A helical tyrosine, with a methionine and a second tyrosine nearby, marks the site addressed here on the tellurite resistance protein TerB from Reichenbachiella. The site also takes in polar helix residues and an acidic loop. The binder is a nanobody. All structures and changes in binding described here come from computation, and none has been measured.

Target sequence: MTNVFRTLRDDEIEIVMNAPAMVAMLVAGADDDVDKDEIAEAIHYATTAKHRYDMLGEYFEDVANKFEDIFKNYISDLPTDLDTRQHTITSYLRQLNSILPKVDPEVAKQVHQFLLDIAKVVAEASGGVFGIKKVSKAEAQWLSLDMIDKPADYEMM

Starting nanobody: ELQLVESGGGLVQAGGSLTVSCAASGDGFRILAMGWSRQAPGKERELVAEIFEDGGINYADTVKGRFTISRDNAKNTLYLQMNSLKPEDTAMYYCAALTIAPGRLPRRHWGQGTQVTVSG

Predicted structure:
């Protein structure tokens, strides 16, 4: 793991590494079933976007591996009921609110921005409807990732 | 390790009532949701009712108004009160729990099930 997460326990690092895949599945599954084409777009973004987040280093290689593991081995464990699945994923992501304040503020901002960018990429992929790229109403509700505190707000004290 | 033990199933007349319960035991995890699913012979398992850790509740349309889910957090016990039972409610009823543990993705656990049979 990179030096940027040196203040975190191993279980906290695991949450940070899983978060992009969980965001992708939240958005890709917002209408009903998790859309495989949208997941593929998230994986592509995670593997090619590292130049945009200069503090995150090796995080992107670990994230790409986590996408493959989760997509292959975990996705079938997600609840099929939409409300339950959304509750599951948002509850998982809320754990970041006690984790991200422990790292360098710029690292926290970049992780948060990467998660927002993943959500946007997935929503815009809209595969399976004749290639039309648009954000559905169901997907739009998740774009702000409101369950995750904004890093700027950590400094309100 | 989480263990789920259902009880309270049995034979009941149509129009009758029955309560099934599910005792959860174990440590090292946080329960995000608990619920009931059912499976009749030759059918797929279907969600009946679910209660989330924040108190939100979801019911299948087929049981709304007849079934009530509740949870005693002090005893880690889930209940399903089933009123106005119909022969179509005959099924194996499974308790399920969705958990988070340190370093692990959310995971669903199932009990072994309790049989509810509605005659008449």
């Amino acid at each position: 793991m990179t030096n940027v997460f040196r203040t975190l326990r191993d279980d906290e690092i695991e949450i940070v590494m899983n978060a992009p895949a969980m965001v992708a599945m939240l958005v890709a599954g917002a209408d009903d079933d998790v859309d495989k084409d949208e997941i593929a777009e998230a994986i592509h973004y995670a593997t090619t976007a590292k130049h945009r987040y200069d503090m995150l280093g090796e995080y992107f290689e670990d994230v790409a591996n986590k996408f493959e593991d989760i997509f292959k081995n975990y996705i079938s464990d997600l609840p099929t009921d939409l409300d339950t699945r959304q509750h599951t994923i948002t509850s998982y992501l809320r754990q970041l609110n006690s984790i991200l304040p422990k790292v360098d503020p710029e690292v926290a901002k970049q992780v948060h921005q990467f998660l927002l960018d993943i959500a946007k990429v997935v929503a815009e992929a809209s595969g399976g409807v004749f290639g039309i790229k648009k954000v559905s109403k169901a997907e739009a509700q998740w774009l702000s990732l409101d369950m995750i505190d904004k890093p700027a707000d950590y400094e309100m004290m | 390790e989480l263990q789920l033990v259902e009880s309270g199933g049995g034979l009941v007349q149509a129009g009758g009532s029955l309560t099934v319960s599910c005792a959860a035991s174990g440590d090292g995890f946080r329960i995000l949701a608990m619920g009931w699913s059912r499976q009749a012979p030759g059918k797929e398992r279907e969600l009946v009712a679910e209660i989330f850790e924040d108190g939100g509740i979801n019911y299948a349309d087929t049981v709304k108004g007849r079934f009530t889910i509740s949870r005693d957090n002090a005893k880690n016990t889930l209940y399903l009160q089933m009123n106005s039972l119909k022969p179509e409610d005959t099924a194996m009823y499974y308790c399920a729990a969705l958990t988070i543990a340190p370093g692990r993705l959310p995971r669903r656990h199932w009990g072994q099930g309790t049989q509810v049979t509605v005659s008449g």

Numbering runs sequentially along each chain and follows no antibody scheme. At the start, the binder's CDR3 lies against that tyrosine, target Tyr92, and its neighbors Met22 and Tyr74, while CDR2 faces target Asp81, Thr84 and His87. Each variant is built on and compared with the template, the best design so far.

Swapping Glu53 to Ile in CDR2 and Leu105 to Val in CDR3 makes predicted binding much weaker. Glu53 only grazes target Ser91, but Leu105 nestles among target Asn18, Met22, Ile70, Tyr74 and Tyr92. Valine may be too short to fill that space, although the variant has no reliable pose and the swaps cannot be separated.

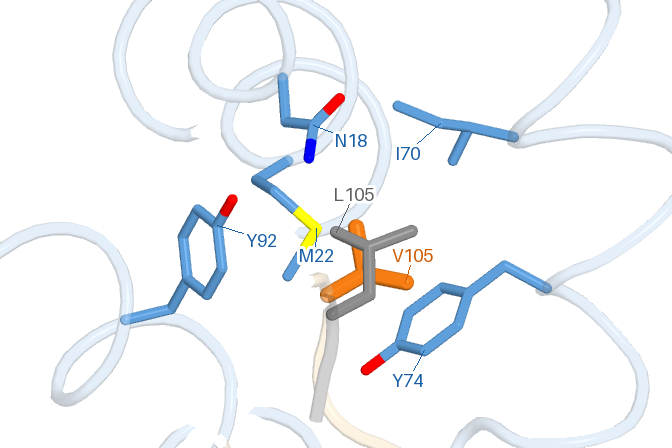
Binder Leu105 to Val near target Met22, Tyr74 and Tyr92, with the old side chain gray, the new one orange and target residues blue. These views use one predicted model apiece and draw its polar contacts as dashes; the text follows the consensus of the predictions, so the two can differ.

The combination of Glu53 to Asp, Ile100 to Leu and Leu105 to Tyr is computed to be highly unfavorable. In the template, CDR3 residues Ile100 and Leu105 both lean on target Tyr92. The variant cannot be placed with confidence. A bulky tyrosine might crowd the space that Leu105 occupies, but any of the swaps could contribute.

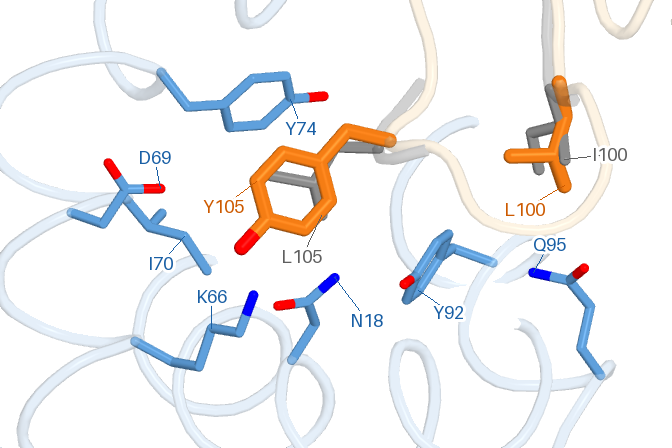
Binder Leu105 to Tyr and Ile100 to Leu, with target Ile70, Tyr74, Tyr92 and Gln95.

Asn58 to Asp in CDR2, with Gly103 to Asp and Arg108 to Glu in CDR3, is predicted to be severely damaging. Before the swaps, Asn58 hydrogen-bonds to target Asp81, Gly103 skims target Asp11 and Glu14, and Arg108 rests on target Pro79. No dependable pose emerges afterward. Repulsion is a plausible cause, since each swap adds negative charge near an acidic surface.

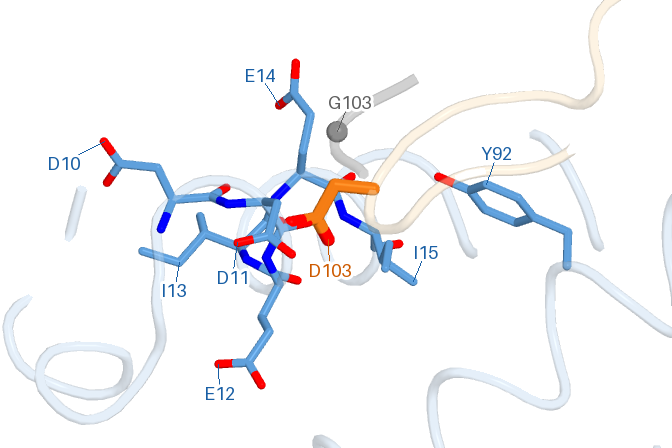
Binder Gly103 to Asp beside target Asp11, Glu14 and Ile15.

With Pro106 to Asn alone in CDR3, predicted binding is far weaker. The proline sits against target Met22, Thr88 and Tyr92, and its backbone hydrogen-bonds to target Tyr74. Asparagine is polar and more flexible, so it probably gives up both packing and loop shape, though its placement is too uncertain to show this.

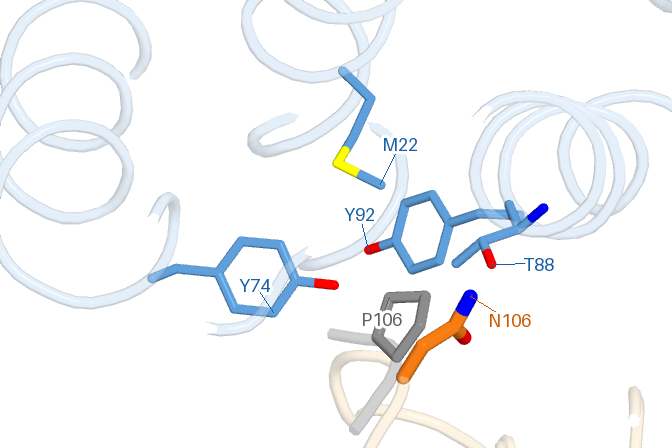
Binder Pro106 to Asn among target Met22, Tyr74, Thr88 and Tyr92.

A variant carrying Leu32 to Ile in CDR1, Phe52 to Asp in CDR2 and Leu105 to Gly is predicted to be very harmful to binding. The template sets Leu32 on target Ser91 and Phe52 on target Thr84 and His87. Losing the aromatic ring and the entire Leu105 side chain removes much nonpolar surface, which may be why no credible pose results. The starting design remains the template.

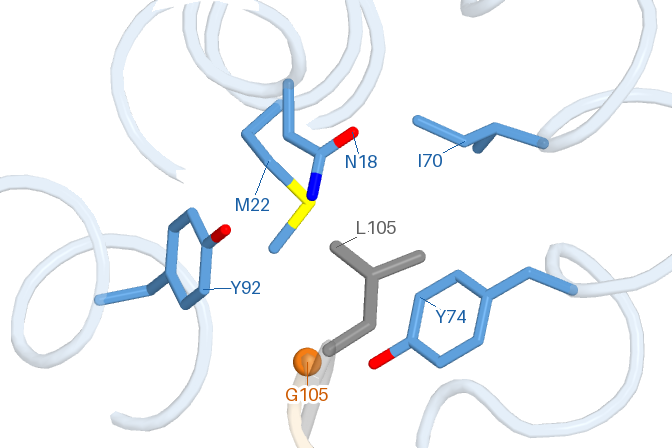
Binder Leu105 to Gly, with target Asn18, Met22, Ile70, Tyr74 and Tyr92.

Ile100 to Leu, on its own, makes predicted binding much stronger. Leucine keeps the contact with target Tyr92 and also reaches target Gln95, while binder Leu98 loses its packing against target Thr88. The two side chains are the same size, but leucine branches farther from the backbone, which seems to fit this helix better. This swap is therefore unlikely to explain the earlier loss in combination. Leu100 enters the template.

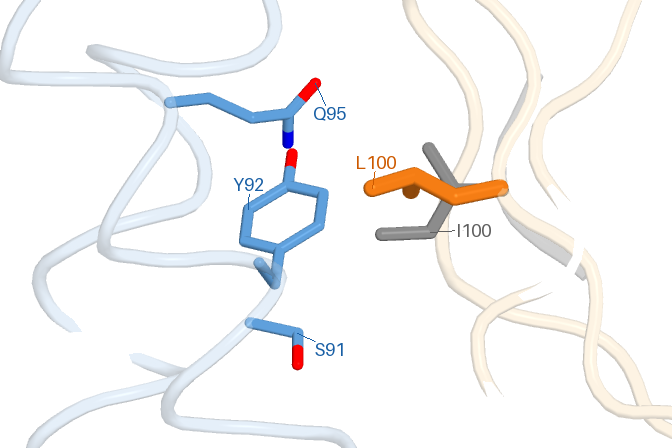
Binder Ile100 to Leu alongside target Ser91, Tyr92 and Gln95.

Pairing Ala33 to Val in CDR1 with Glu53 to Asp is computed to be favorable. Neither old residue has a steady contact in the template. Now Val33 meets target Thr84, Asp53 hydrogen-bonds to target His87, and binder Leu98 regains target Thr88. Valine may fill a small gap, and the shorter acid may line up better with the histidine, but neither can take sole credit. Both are carried forward.

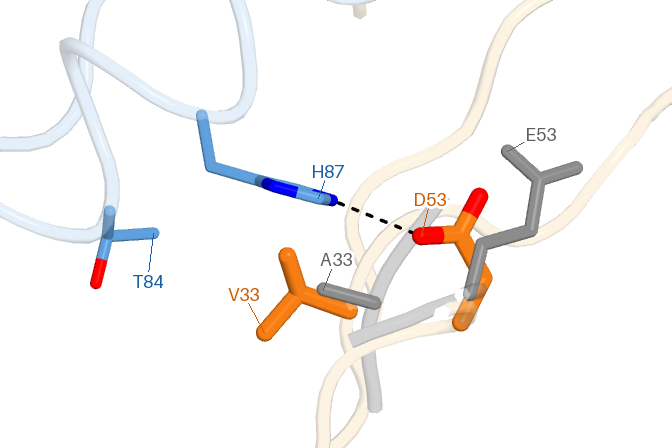
Binder Ala33 to Val and Glu53 to Asp, facing target Thr84 and His87.

The swap of Pro106 to Ile is predicted to be strongly damaging. Proline's contacts with target Met22, Tyr74, Thr88 and Tyr92 give way to an unresolved pose. Since a nonpolar replacement fares poorly just as a polar one does, the ring's shape and its restraint on the backbone probably matter more than hydrophobicity alone.

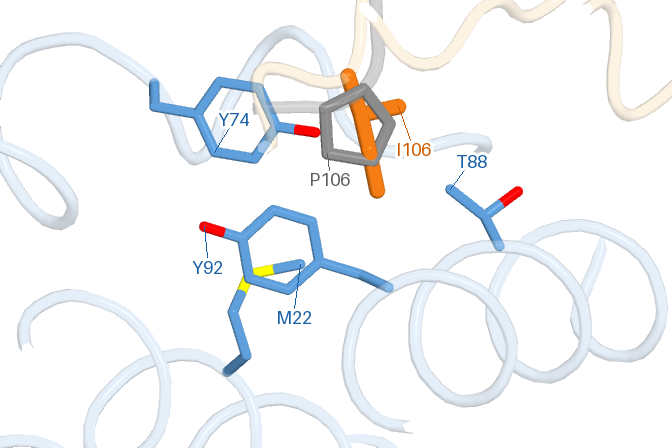
Binder Pro106 to Ile, with target Met22, Tyr74, Thr88 and Tyr92.

Changing Arg108 to Leu leaves predicted binding far weaker. Arginine brushes target Pro79 in this template, whereas leucine brushes target Thr84 and the binder adopts a different pose. Such light contacts do not explain so large a loss. Arg108 stays.

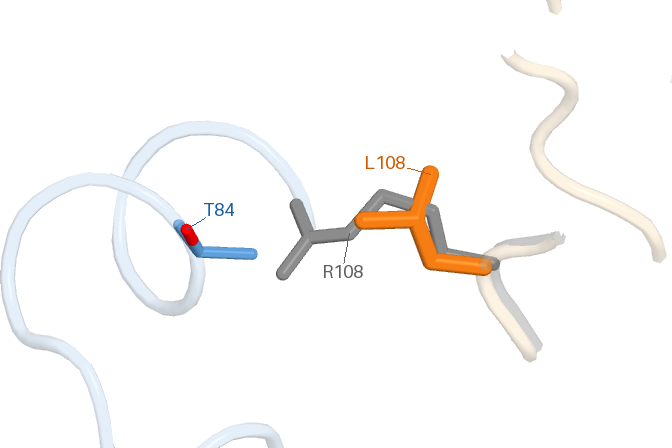
Binder Arg108 to Leu, shown with target Thr84.

Together, Glu50 to Ser and Asn58 to Arg in CDR2 and Leu98 to Ile in CDR3 are predicted to be advantageous. Glu50 packs against and hydrogen-bonds to target Thr84, but lies close to the like charge of target Asp81. Serine sheds that charge and most of the contact. Arg58 turns a faint touch on target Asp83 into a salt bridge, and Ile98 keeps target Pro79 while letting go of Thr88. Better charge matching could account for the gain, as could the fit of isoleucine. All three join the template.

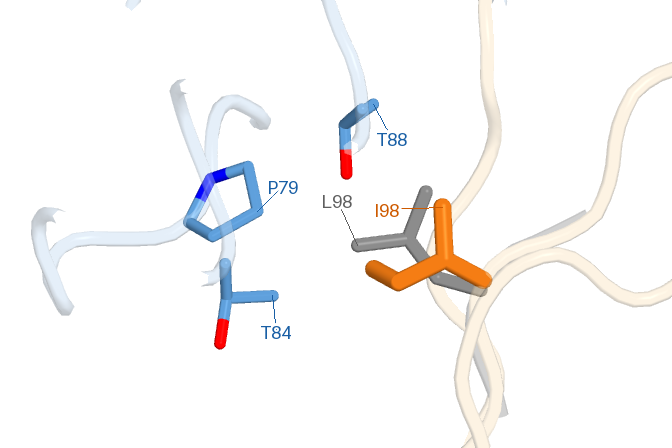
Binder Leu98 to Ile near target Pro79, Thr84 and Thr88.

Arg104 to Ser in CDR3 is predicted to be harmless, with no real gain either. Both side chains make only glancing contact with target Tyr92, suggesting that this position contributes little to the interface. The template keeps its arginine.

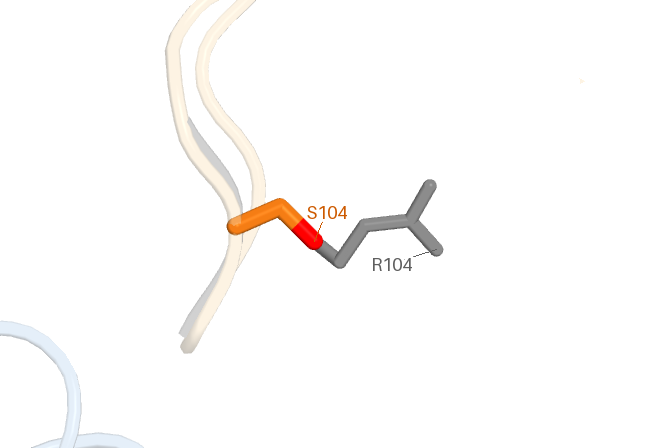
Binder Arg104 to Ser, with no target residue near enough to draw.

When Leu32 to Tyr accompanies Arg58 to Thr, predicted binding is much weaker. Leu32 covers target Thr88 and Ser91, of which tyrosine retains only Ser91. Thr58 loses the salt bridge and hardly reaches target Asp83. A poorly fitting ring, the lost contact at position 58, or both could be responsible.

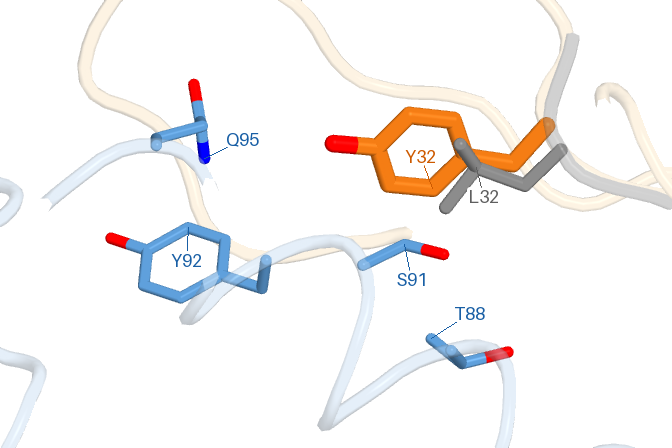
Binder Leu32 to Tyr beside target Thr88, Ser91, Tyr92 and Gln95.

The single swap Arg58 to Ile is predicted to be tolerated, leaving binding about level. Isoleucine lies against target Asp83 in place of the salt bridge. The charge pair thus appears dispensable, at least when packing replaces it, which casts some suspicion on Tyr32 in the preceding variant. The template is unchanged.

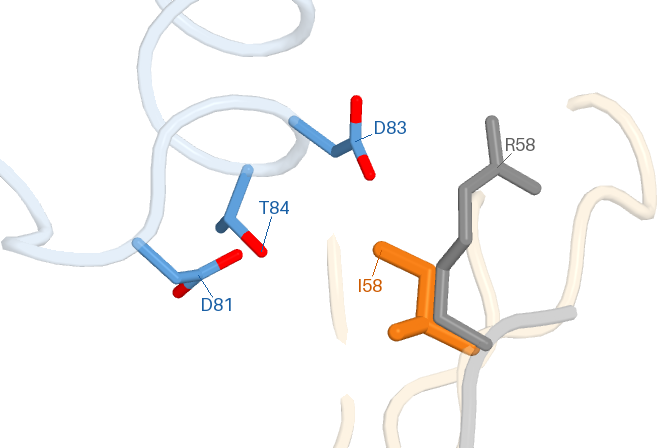
Binder Arg58 to Ile, with target Asp81, Asp83 and Thr84.

Arg108 to Phe is computed to be neutral. Arginine skirts the target from Ser76 through Thr80, while phenylalanine settles on target Pro79, as aromatic rings often do with proline. Elsewhere, binder Phe52 loses its packing on target Thr84, perhaps offsetting any benefit. The swap is not kept.

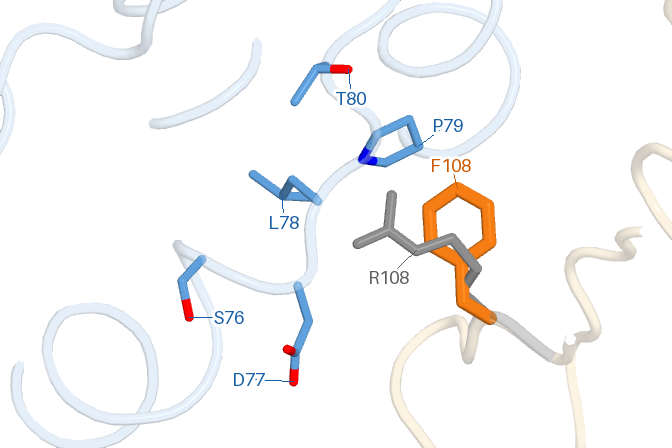
Binder Arg108 to Phe along target Ser76 through Thr80.

After Ser50 to Glu, Arg58 to Asn and Arg108 to His, predicted binding is about the same. Glu50 recovers its hydrogen bond and packing with target Thr84, along with its closeness to target Asp81, and Asn58 gives up the salt bridge. His108 rests on target Pro79 and hydrogen-bonds to the backbone of target Asp77. Either histidine compensates for the two reversions, or Ile98 supplies much of the earlier gain. The template stands.

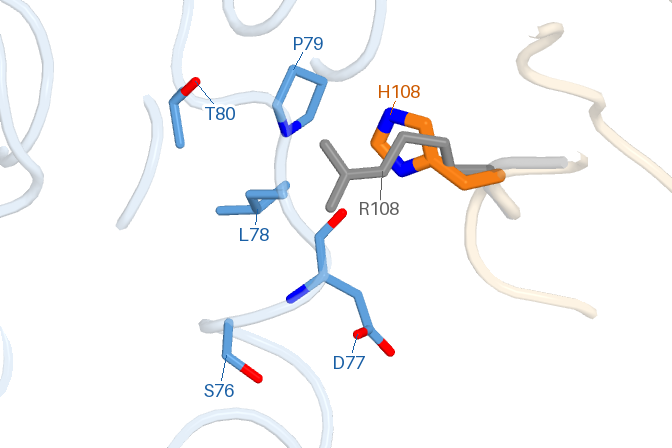
Binder Arg108 to His near target Asp77 and Pro79.

Combining Asp53 to Thr, Arg104 to Val and Arg108 to Ile is computed to be very unfavorable. Thr53 loses the hydrogen bond to target His87, and Val104 stays at the margin of target Tyr92. Ile108 gains packing on target Pro79, but binder Pro106 comes away from target Met22. The lost hydrogen bond and a disturbed CDR3 are both reasonable explanations.

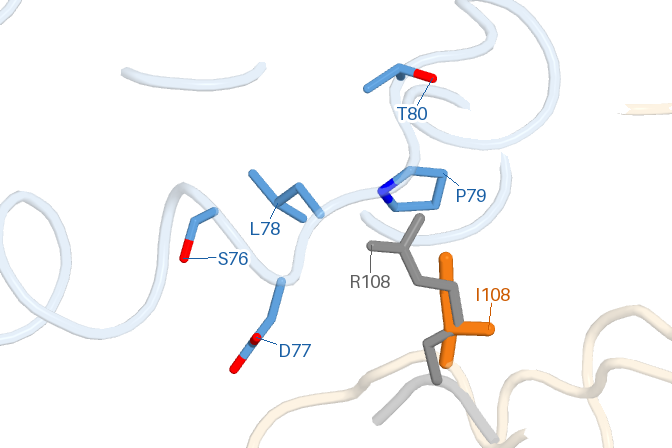
Binder Arg108 to Ile beside target Ser76 through Thr80.

The CDR3 swaps Gly103 to Arg, Pro106 to Phe and Arg108 to Leu are jointly predicted to be highly harmful. Arginine might seem suited to target Asp11 and Glu14, which Gly103 lightly touches, but there is no trustworthy pose in which to check. Removing Pro106 from its place against target Met22 and Tyr92 is a likely cause, as is Leu108, already unfavorable alone.

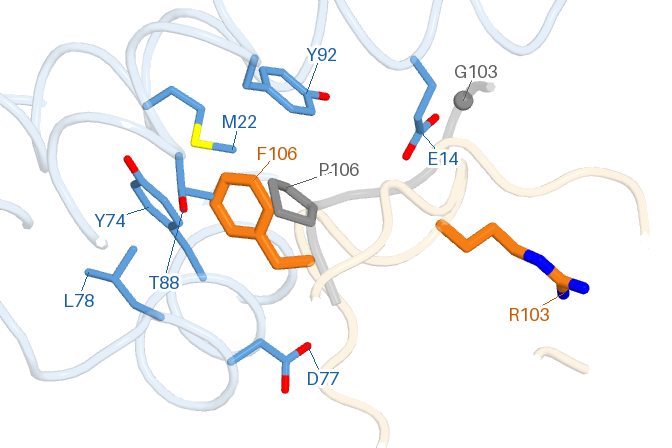
Binder Pro106 to Phe and Gly103 to Arg, with target Glu14, Met22, Tyr74 and Tyr92.

For Leu32 to Gly, predicted binding is weaker. Packing against target Thr88 and Ser91 disappears, leaving a slight touch on target His87, and binder Leu100 loses target Gln95. Leu32 appears both to cover the helix and to help seat CDR3, and it remains in the template.

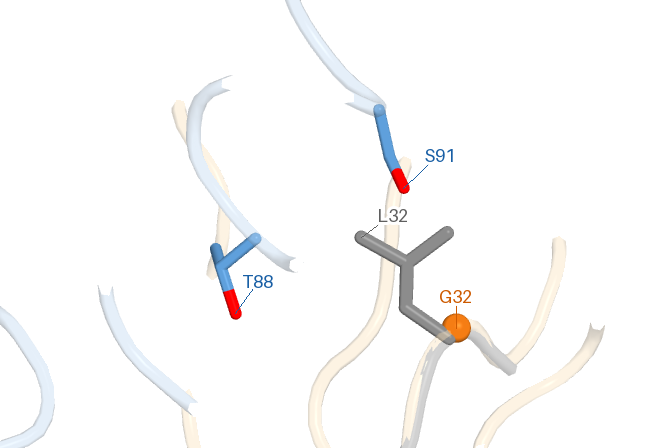
Binder Leu32 to Gly opposite target Thr88 and Ser91.

The best design overall is the template carrying Ala33 to Val, Glu50 to Ser, Glu53 to Asp, Asn58 to Arg, Leu98 to Ile and Ile100 to Leu. Its predicted binding is much stronger than that of the start, and its interface is modelled with confidence.

Final nanobody: ELQLVESGGGLVQAGGSLTVSCAASGDGFRILVMGWSRQAPGKERELVASIFDDGGIRYADTVKGRFTISRDNAKNTLYLQMNSLKPEDTAMYYCAAITLAPGRLPRRHWGQGTQVTVSG

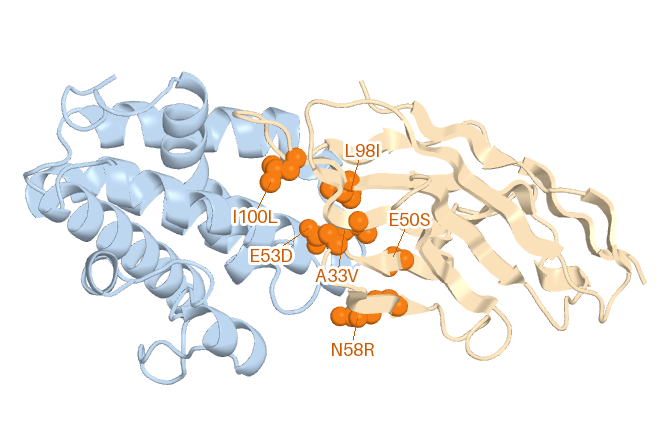
The whole final complex, with the target pale blue, the binder pale orange and side chains that differ from the start as orange spheres.

The predictions favor a binder that wraps well-fitted nonpolar side chains around target Tyr92. In CDR3, that means Leu100 reaching target Gln95, Leu105 against target Met22, Ile70 and Tyr74, and Pro106 supplying packing and a backbone hydrogen bond. Single swaps support Leu100 and Pro106, while the case for Leu105 rests on its contacts and on combined swaps. Along the target helix from Thr84 to Ser91, the favored binder residues are Leu32, Val33 and Phe52 for packing, with Asp53 as a hydrogen-bond partner for target His87. Binder Ile98 covers target Pro79 at the loop.

There is more predicted freedom at the binder's edges: position 58 accepts arginine or isoleucine, position 104 arginine or serine, and position 108 arginine, phenylalanine or, in combination, histidine. The predictions argue against replacing Pro106, resizing Leu105 or Leu32, putting leucine or possibly isoleucine at position 108, and adding several negative charges opposite the target's acidic patches.